Nanobody designs against a putative pre-16S rRNA nuclease

The target is a putative pre-16S rRNA nuclease from unclassified Ignavibacteriota, possibly a single domain of the protein.

Target sequence: MSKYKYKRIVCFDYGLKRIGFAVSDELHITVRPHRLFDATSKSLFDDILEELKLQNAGLIVIGQPIRYDGQSSEVLEAIENFREKLSAITKIDVTLYDENFSSKEAMSMMLANGKKKKDRRKKGNLDMTAAAVILRNFINENE

Starting nanobody, numbered sequentially along the chain: DVQLQASGGGSVQAGGSLRLSCVASQNLSDFEFLGWYRQVPGSQRERVALIYKDFANYAGSVEGRFTISRDNAKNSIYLQMNNLKPEDSAVYYCRADTPIFYWGQGTQVTVSS

A model of the two together, with the target as the first chain:
């Protein structure tokens, strides 16, 4: 991670309709949910490129669910195309991060416990929080 | 329903050139990404070149030799392939992306030593 010192690490939680986006600080100590992107927008990649510049991003993390557990092949294919497009149009390193059952289980328990009925009813907040959990796990595993 | 028709493949000796064309059934401005991919039997399709707005990106193995371009008036995407090598032999596919991807039919490129 010293390669990315003084640049933020950002994370996408990709979905077919909504994309959660989370950011770290420049020293990679804290993570927070930041925004949503509309996955169906014709300006999606314009909006992403603008955000990456604003955040001074040095590394892009994309969460990838474990495909053996009933995940749609449509979502997994869309994630790969999302990664490919980002890699083609930025100079920023892009990496996939494989989620596991324990990470997903911990995320679900955290969301149910700390984000009560209001947050669970707003899909956008769930997606942004999921991106932050993914990013926290990535940073912890790659310290 | 978007249709893409790729053409221009053929056989050429190493060092030669070919120009691939791909005609779309609708305006190219309707797509966020336009690109060329290639596939060797038994392998996955790989990106050769991609256009996003005025930005073009190339696979490292073709950079400096291939040029992707577009002609919006003709709804056409081109791949100019210069200094061809045997390892460039593949079926070439064009692709156009909105939220949905559309693939053209492949056109065979064969480069002999």
């Amino acid at each position: 991670m010293s390669k990315y010192k003084y640049k933020r690490i950002v994370c996408f939680d990709y979905g077919l309709k909504r994309i959660g986006f989370a950011v770290s600080d420049e020293l990679h100590i804290t993570v927070r949910p930041h925004r949503l992107f509309d996955a169906t927008s014709k300006s999606l990649f314009d909006d992403i490129l603008e955000e990456l510049k604003l955040q001074n991003a040095g590394l892009i993390v994309i969460g990838q669910p474990i495909r053996y557990d009933g995940q749609s092949s449509e979502v997994l294919e869309a994630i790969e195309n999302f990664r490919e497009k980002l890699s083609a149009i930025t100079k920023i390193d892009v990496t996939l991060y494989d989620e596991n059952f324990s990470s997903k289980e911990a995320m679900s328990m955290m969301l149910a416990n700390g984000k009560k009925k209001k947050d669970r009813r707003k899909k956008g907040n769930l997606d942004m929080t999921a991106a932050a959990v993914i990013l926290r796990n990535f940073i912890n595993e790659n310290e | 329903d978007v249709q893409l028709q790729a053409s221009g493949g053929g056989s050429v000796q190493a060092g030669g050139s070919l120009r691939l064309s791909c005609v779309a059934s609708q305006n190219l401005s309707d797509f966020e990404f336009l690109g060329w991919y290639r596939q060797v039997p038994g392998s996955q399709r790989e990106r050769v070149a991609l256009i996003y707005k005025d930005f073009a990106n190339y696979a490292g193995s073709v950079e400096g030799r291939f040029t992707i371009s577009r002609d919006n008036a003709k709804n056409s995407i081109y791949l100019q392939m210069n200094n061809l090598k045997p390892e460039d032999s593949a079926v070439y596919y064009c692709r156009a992306d909105t939220p949905i991807f559309y693939w053209g039919q492949g056109t065979q490129v064969t480069v002999s030593s």

All structures and binding effects described here are computed, and none is measured.

The F33N variant is predicted to be a far weaker binder than the starting design, which is the current lead. Phe33, in the nanobody's CDR1, lies against the target's Phe45, Lys85 and Ile89, all in helices. Together with the hydrocarbon stem of the lysine, Phe45 and Ile89 offer a nonpolar surface well suited to an aromatic ring. With the small, polar asparagine there, no reliable bound arrangement emerges, probably because that surface loses its cover. Phe33 stays.

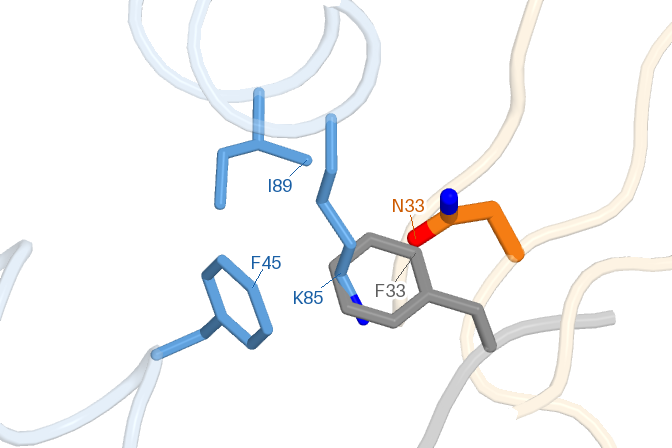
F33N beside the target's Phe45, Lys85 and Ile89, with the old side chain in gray, the new one in orange and target residues in blue. Throughout, dashed lines are the polar contacts of just the one model drawn; the text goes by what most predictions agree on, which may be fewer bonds.

The next design carries Y52L/F55M/D97E, and the predicted outcome is a steep decline in binding. In the lead's CDR2, Tyr52 rests on the target's Phe45, Leu49 and Ile89 and hydrogen bonds to Asp46, including its backbone, while Phe55 covers Ala88 and Ile89. Asp97, in CDR3, forms a salt bridge with the target's Lys85. The variant cannot be placed on the target with confidence. Leucine lacks the tyrosine's hydroxyl, which may matter, but the blame cannot be divided among the replacements. None is kept.

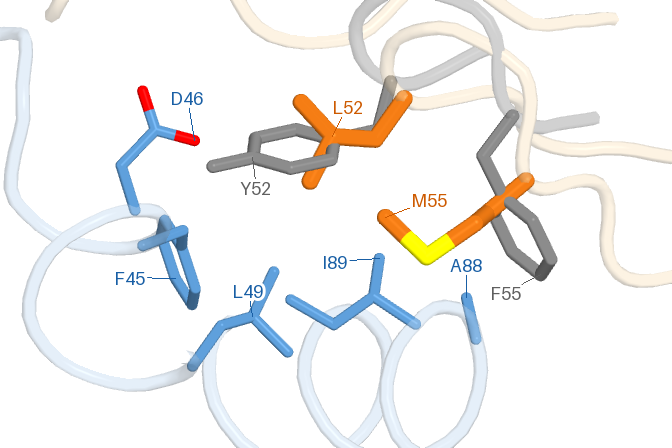
Y52L and F55M with the target's Phe45, Asp46, Leu49, Ala88 and Ile89.

Against the current lead, the K53R variant wins on predicted affinity. Lys53, in CDR2, forms a salt bridge with the target's Asp46, and Arg53 keeps it. Arginine's flat guanidinium group can meet a carboxylate with more favorable hydrogen-bond geometry than lysine's amine, which may account for the gain. It comes even though the binder's Phe55 loosens its contact with the target's Ala88. This design becomes the lead.

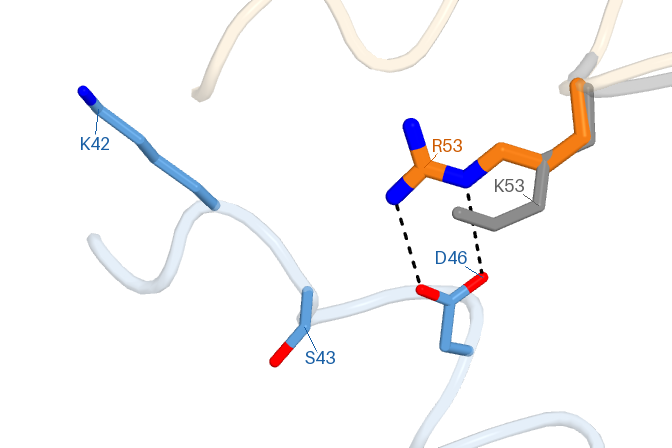
K53R with the target's Lys42, Ser43 and Asp46.

Carrying E32D/D97A/F101V, the binder is predicted to underperform the current lead by a wide margin. In the lead, Glu32 of CDR1 touches the target's Ser43 and Phe45 and hydrogen bonds to the backbone of Phe45 and Asp46, though it sits near the like charge of Asp46. In CDR3, Asp97 pairs with the target's Lys85, and Phe101 lies against Glu77 and Asn81. All three side chains shrink, and alanine cannot make the salt bridge. No dependable complex results, the individual effects cannot be separated, and the set is dropped.

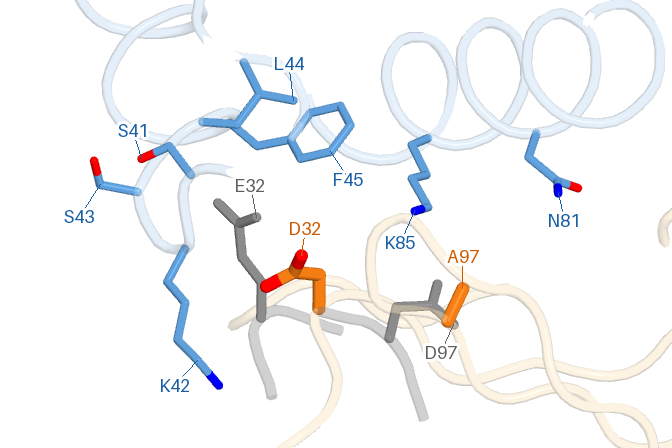
E32D and D97A with target residues including Lys42, Ser43, Phe45, Asn81 and Lys85.

The expectation for F55Y is that it leaves binding about unchanged. The lead's Phe55 only grazes the target's Ala88 and Ile89. Tyr55 settles against Ile89 and adds a hydrogen bond to the backbone of Ala88. An exposed hydrogen bond often gains little, because both partners give up water to form it, and that may be the case here. The lead keeps Phe55.

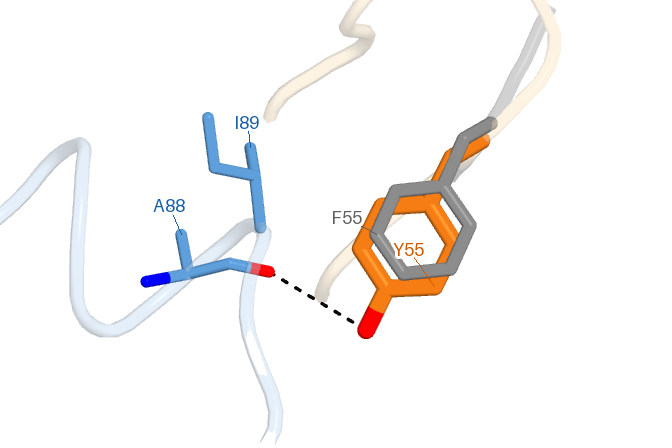
F55Y with the target's Ala88 and Ile89.

Swap in F55I/P99V/F101I and the nanobody ends up a stronger binder in the prediction. Ile55 sits against the target's Ile89, a natural pairing of aliphatic side chains, where the phenylalanine made only glancing contact. In CDR3, Val99 keeps the contact that proline had with Thr40, in a target loop, while Ile101 gives up Glu77 and just brushes Asn81. The binder's Glu32 also shifts, leaving the target's Phe45 and the like charge of Asp46 to lie against Lys42. Closer packing at position 55 and reduced repulsion are both plausible contributors, but no single replacement can be credited. The design becomes the lead, with Arg53 retained.

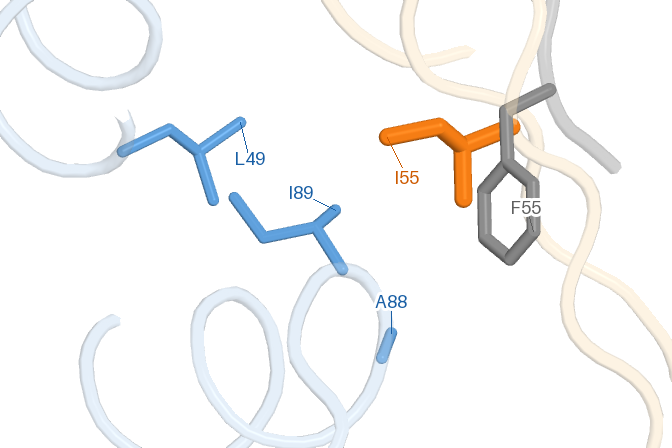
F55I with the target's Leu49, Ala88 and Ile89.

The F33N variant of this new lead is predicted to be a much weaker binder. Phe33 still covers the target's Phe45, Lys85 and Ile89, and asparagine again leaves the nanobody without a well-defined position on the target. The replacements gathered in CDR2 and CDR3 evidently do not make up for the missing ring, so Phe33 stays.

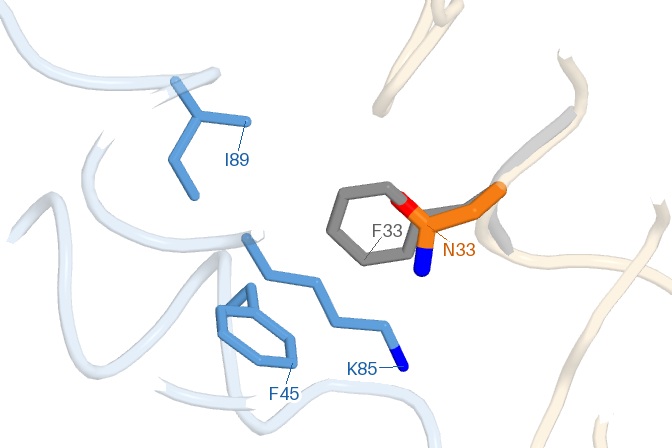
F33N, laid onto the earlier design's pose, with the target's Phe45, Lys85 and Ile89.

The next replacement is L50M, and the predicted outcome is a decline in binding. Leu50, in CDR2, makes light contact with the target's Ala88. The longer methionine rests on it more fully, but the binder's Val99 loses its contact with the target's Thr40. A fuller fit at Ala88 may nudge the nanobody away from the loop, and a flexible methionine also costs more to hold still. Leu50 is retained.

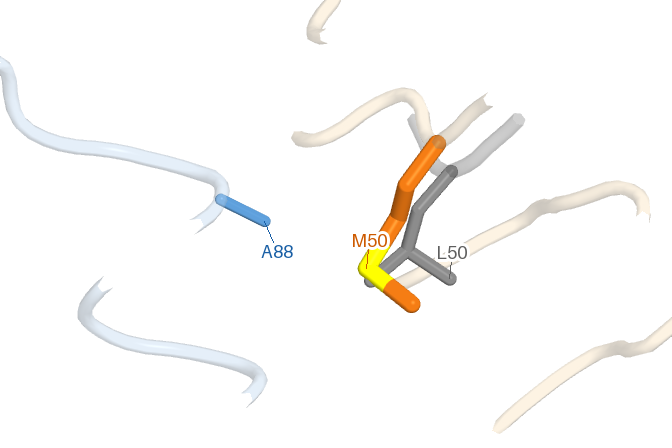
L50M with the target's Ala88.

Against the current lead, the F33Y variant loses heavily on predicted affinity. Tyrosine keeps the ring that lies on the target's Phe45, Lys85 and Ile89 and adds only a hydroxyl, yet no trustworthy bound structure is found. The likely reading is that the site has no room for that group, or buries it without a hydrogen-bond partner. Aromatic character alone appears insufficient, and the replacement is dropped.

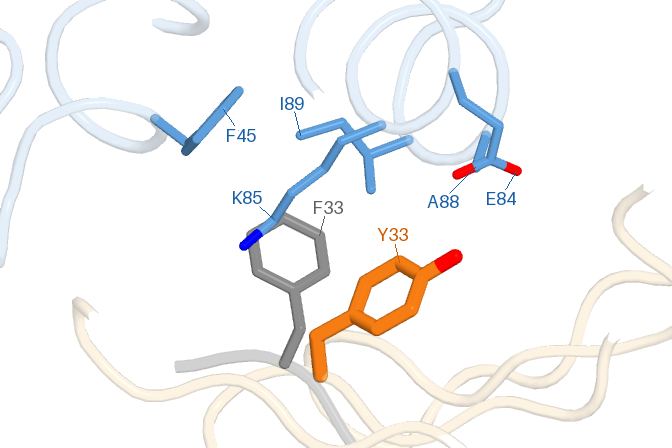
F33Y with the target's Phe45, Glu84, Lys85, Ala88 and Ile89.

With F33I, the binder is predicted to fall far short of the current lead. Isoleucine is fully nonpolar, but it is shorter than phenylalanine and branches next to the backbone. It probably cannot span the target's Phe45, Lys85 and Ile89 as the flat ring does, and its placement on the target is unresolved. Phe33 is kept.

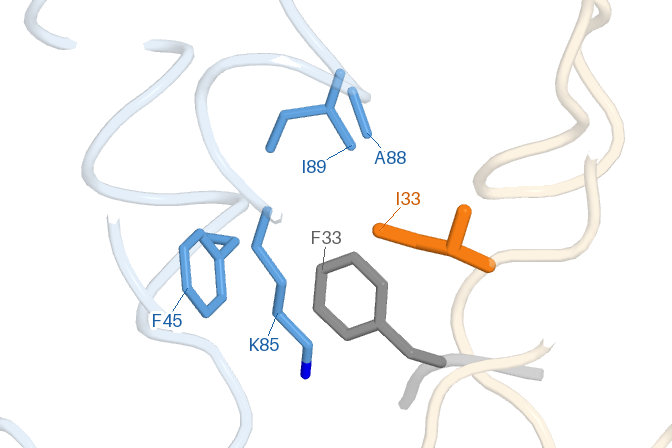
F33I with the target's Phe45, Lys85, Ala88 and Ile89.

The expectation for F33M is that it weakens binding greatly. Methionine has the reach that isoleucine lacks and can often stand in for phenylalanine, but it too yields no convincing complex. Taken with the other replacements here, this suggests that the target's Phe45, Lys85 and Ile89 need a broad, rigid, nonpolar face. The lead is unchanged.

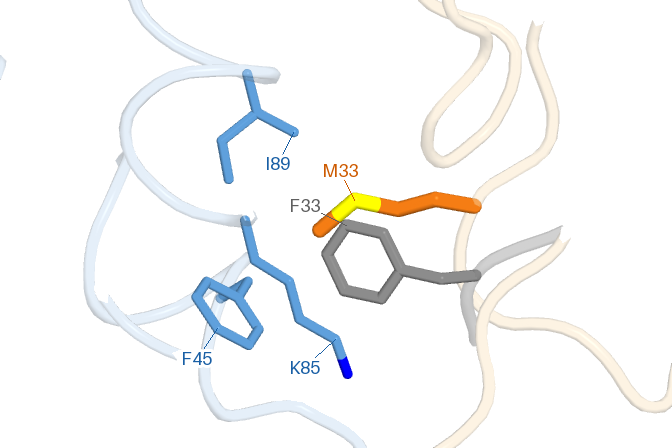
F33M with the target's Phe45, Lys85 and Ile89.

Swap in I55T and the nanobody ends up a weaker binder in the prediction. Ile55 lies against the target's Ile89, whereas the smaller, more polar threonine holds no lasting contact with the target. Elsewhere the binder's Glu32 leaves the target's Lys42, and framework Arg47 comes to rest on Ala88. That new contact does not offset the losses. Position 55 seems to benefit from enough nonpolar bulk to reach Ile89, and isoleucine stays.

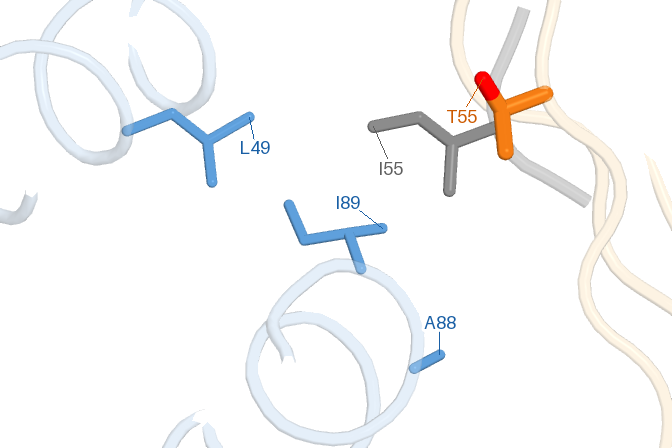
I55T with the target's Leu49, Ala88 and Ile89.

The F33G variant is predicted to be a far weaker binder than the current lead. Glycine removes the side chain that covers the target's Phe45, Lys85 and Ile89, and no credible bound arrangement remains. An empty space over that surface is the probable cause, perhaps compounded by a more flexible CDR1. The replacement is dropped.

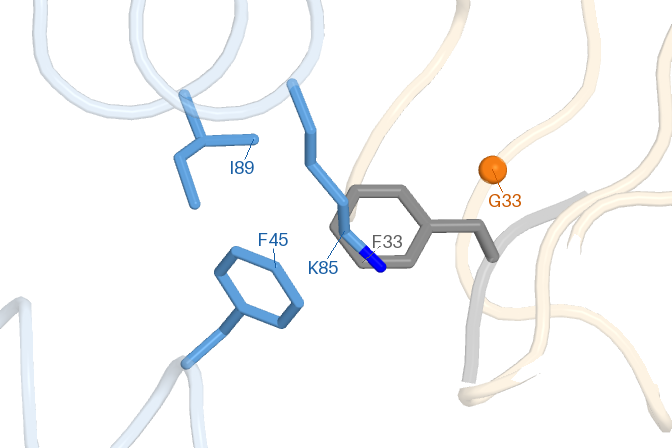
F33G with the target's Phe45, Lys85 and Ile89.

The next design carries Y52Q, and the predicted outcome is a decline in binding. The lead's Tyr52 lies against the target's Phe45, Asp46 and Ile89 and hydrogen bonds to both the side chain and the backbone of Asp46. Gln52 keeps a hydrogen bond to Asp46 and the contact with Ile89, but loses Phe45 and the backbone bond. The binder's Ile55 also comes off Ile89, and its Glu32 moves from Lys42 back to Phe45, near the like charge of Asp46, while Arg47 gains contact with Ala88. Glutamine appears to do only part of the tyrosine's job, so Tyr52 stays.

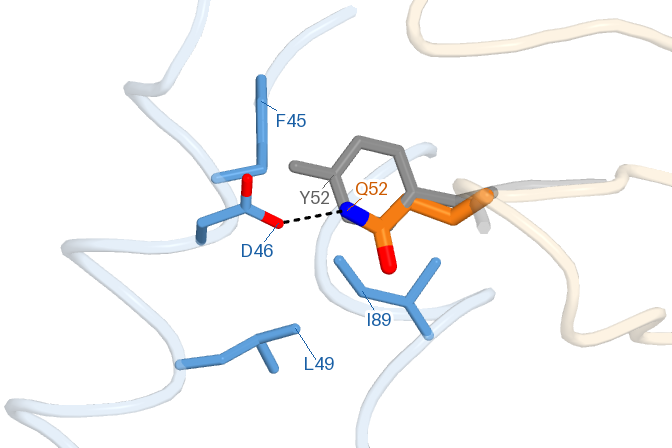
Y52Q with the target's Phe45, Asp46, Leu49 and Ile89.

Against the current lead, the E32T variant wins on predicted affinity. Glu32 lies against Lys42, in a target loop, without forming a salt bridge, and Thr32 only skims that lysine. The contacts do not explain the gain. One possibility is that a short, neutral side chain is easier to accommodate than a carboxylate with no charged partner, which in some earlier designs sits near the target's Asp46. This design becomes the lead.

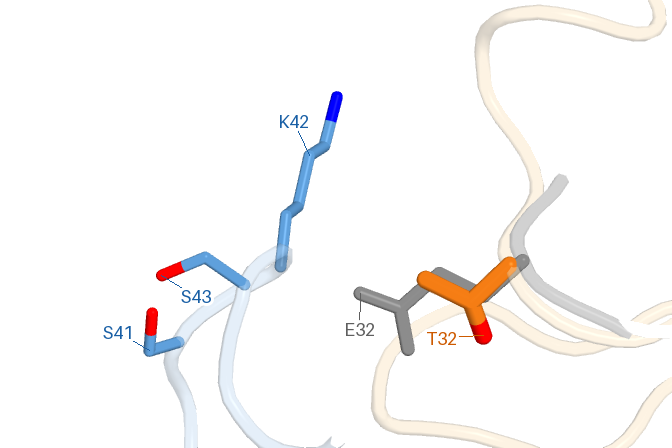
E32T with the target's Ser41, Lys42 and Ser43.

Carrying S29T, the binder is predicted to roughly match the current lead. Ser29, in CDR1, has no consistent contact with the target, and threonine's extra methyl group brings only a faint touch on the target's Lys42. The position seems too peripheral for such a small change to matter. Ser29 is retained.

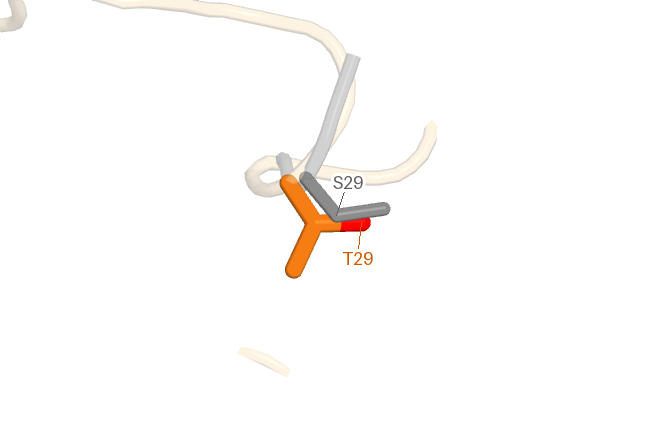
S29T, with no target residue close enough to be drawn.

The expectation for Y52R is that it weakens binding severely. Arginine could in principle pair with the target's Asp46, but the variant has no reliable binding position. The binder's Arg53 already engages that aspartate, and Arg52 would put another positive charge beside it while removing the ring from the target's Phe45 and Ile89. As with glutamine, a polar group seems a poor substitute for the combination of ring and hydroxyl. Tyr52 stays.

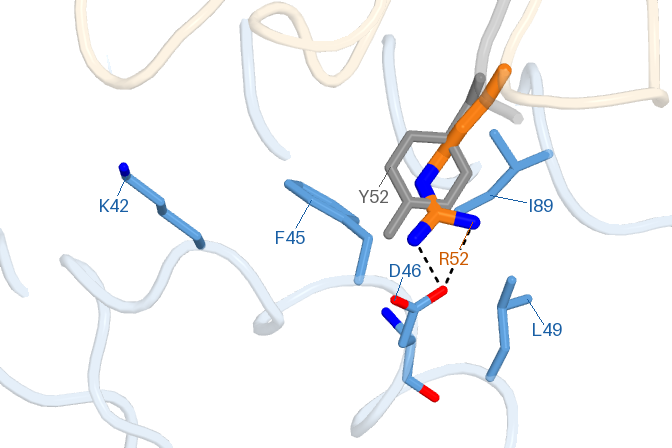
Y52R with the target's Lys42, Phe45, Asp46, Leu49 and Ile89.

The best design overall carries E32T/K53R/F55I/P99V/F101I. It is predicted to bind far better than the starting nanobody, and its modelled interface is moderately confident.

Final sequence: DVQLQASGGGSVQAGGSLRLSCVASQNLSDFTFLGWYRQVPGSQRERVALIYRDIANYAGSVEGRFTISRDNAKNSIYLQMNNLKPEDSAVYYCRADTVIIYWGQGTQVTVSS

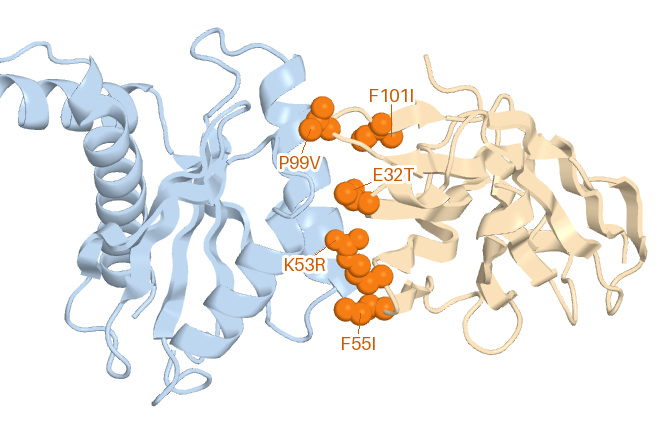
The final complex, with the target in pale blue, the binder in pale orange and the side chains that differ from the start as orange spheres.

The predictions favor a binder that covers the nonpolar helical surface around the target's Phe45 and Ile89 and pairs with the charges beside it. Binder positions 33 and 52 appear to carry that interface. Position 33 calls for phenylalanine, since asparagine, tyrosine, isoleucine, methionine and glycine all bring large predicted losses. Position 52 favors tyrosine, which combines a ring against Phe45 and Ile89 with hydrogen bonding to Asp46. Next to it, arginine is preferred to lysine at 53 for the salt bridge to Asp46, and position 55 suits a nonpolar side chain such as isoleucine that reaches Ile89.

In the final model, the binder's Tyr37 hydrogen bonds to the target's Glu84, Arg47 and Arg95 form salt bridges with it, and Asp97 pairs with the target's Lys85, although Arg95 sits near that lysine's like charge. The binder's Leu50 and Asn57 rest on Ala88, Val99 on Thr40 and Ile101 on Asn81. Of these binder positions, only 50 is varied alone, so the importance of the others is less certain. At the edge, the predictions favor threonine over glutamate at 32 and accept either serine or threonine at 29. They argue against replacing Phe33 or Tyr52, against threonine at 55 and methionine at 50, and against assuming that an added contact will improve predicted binding.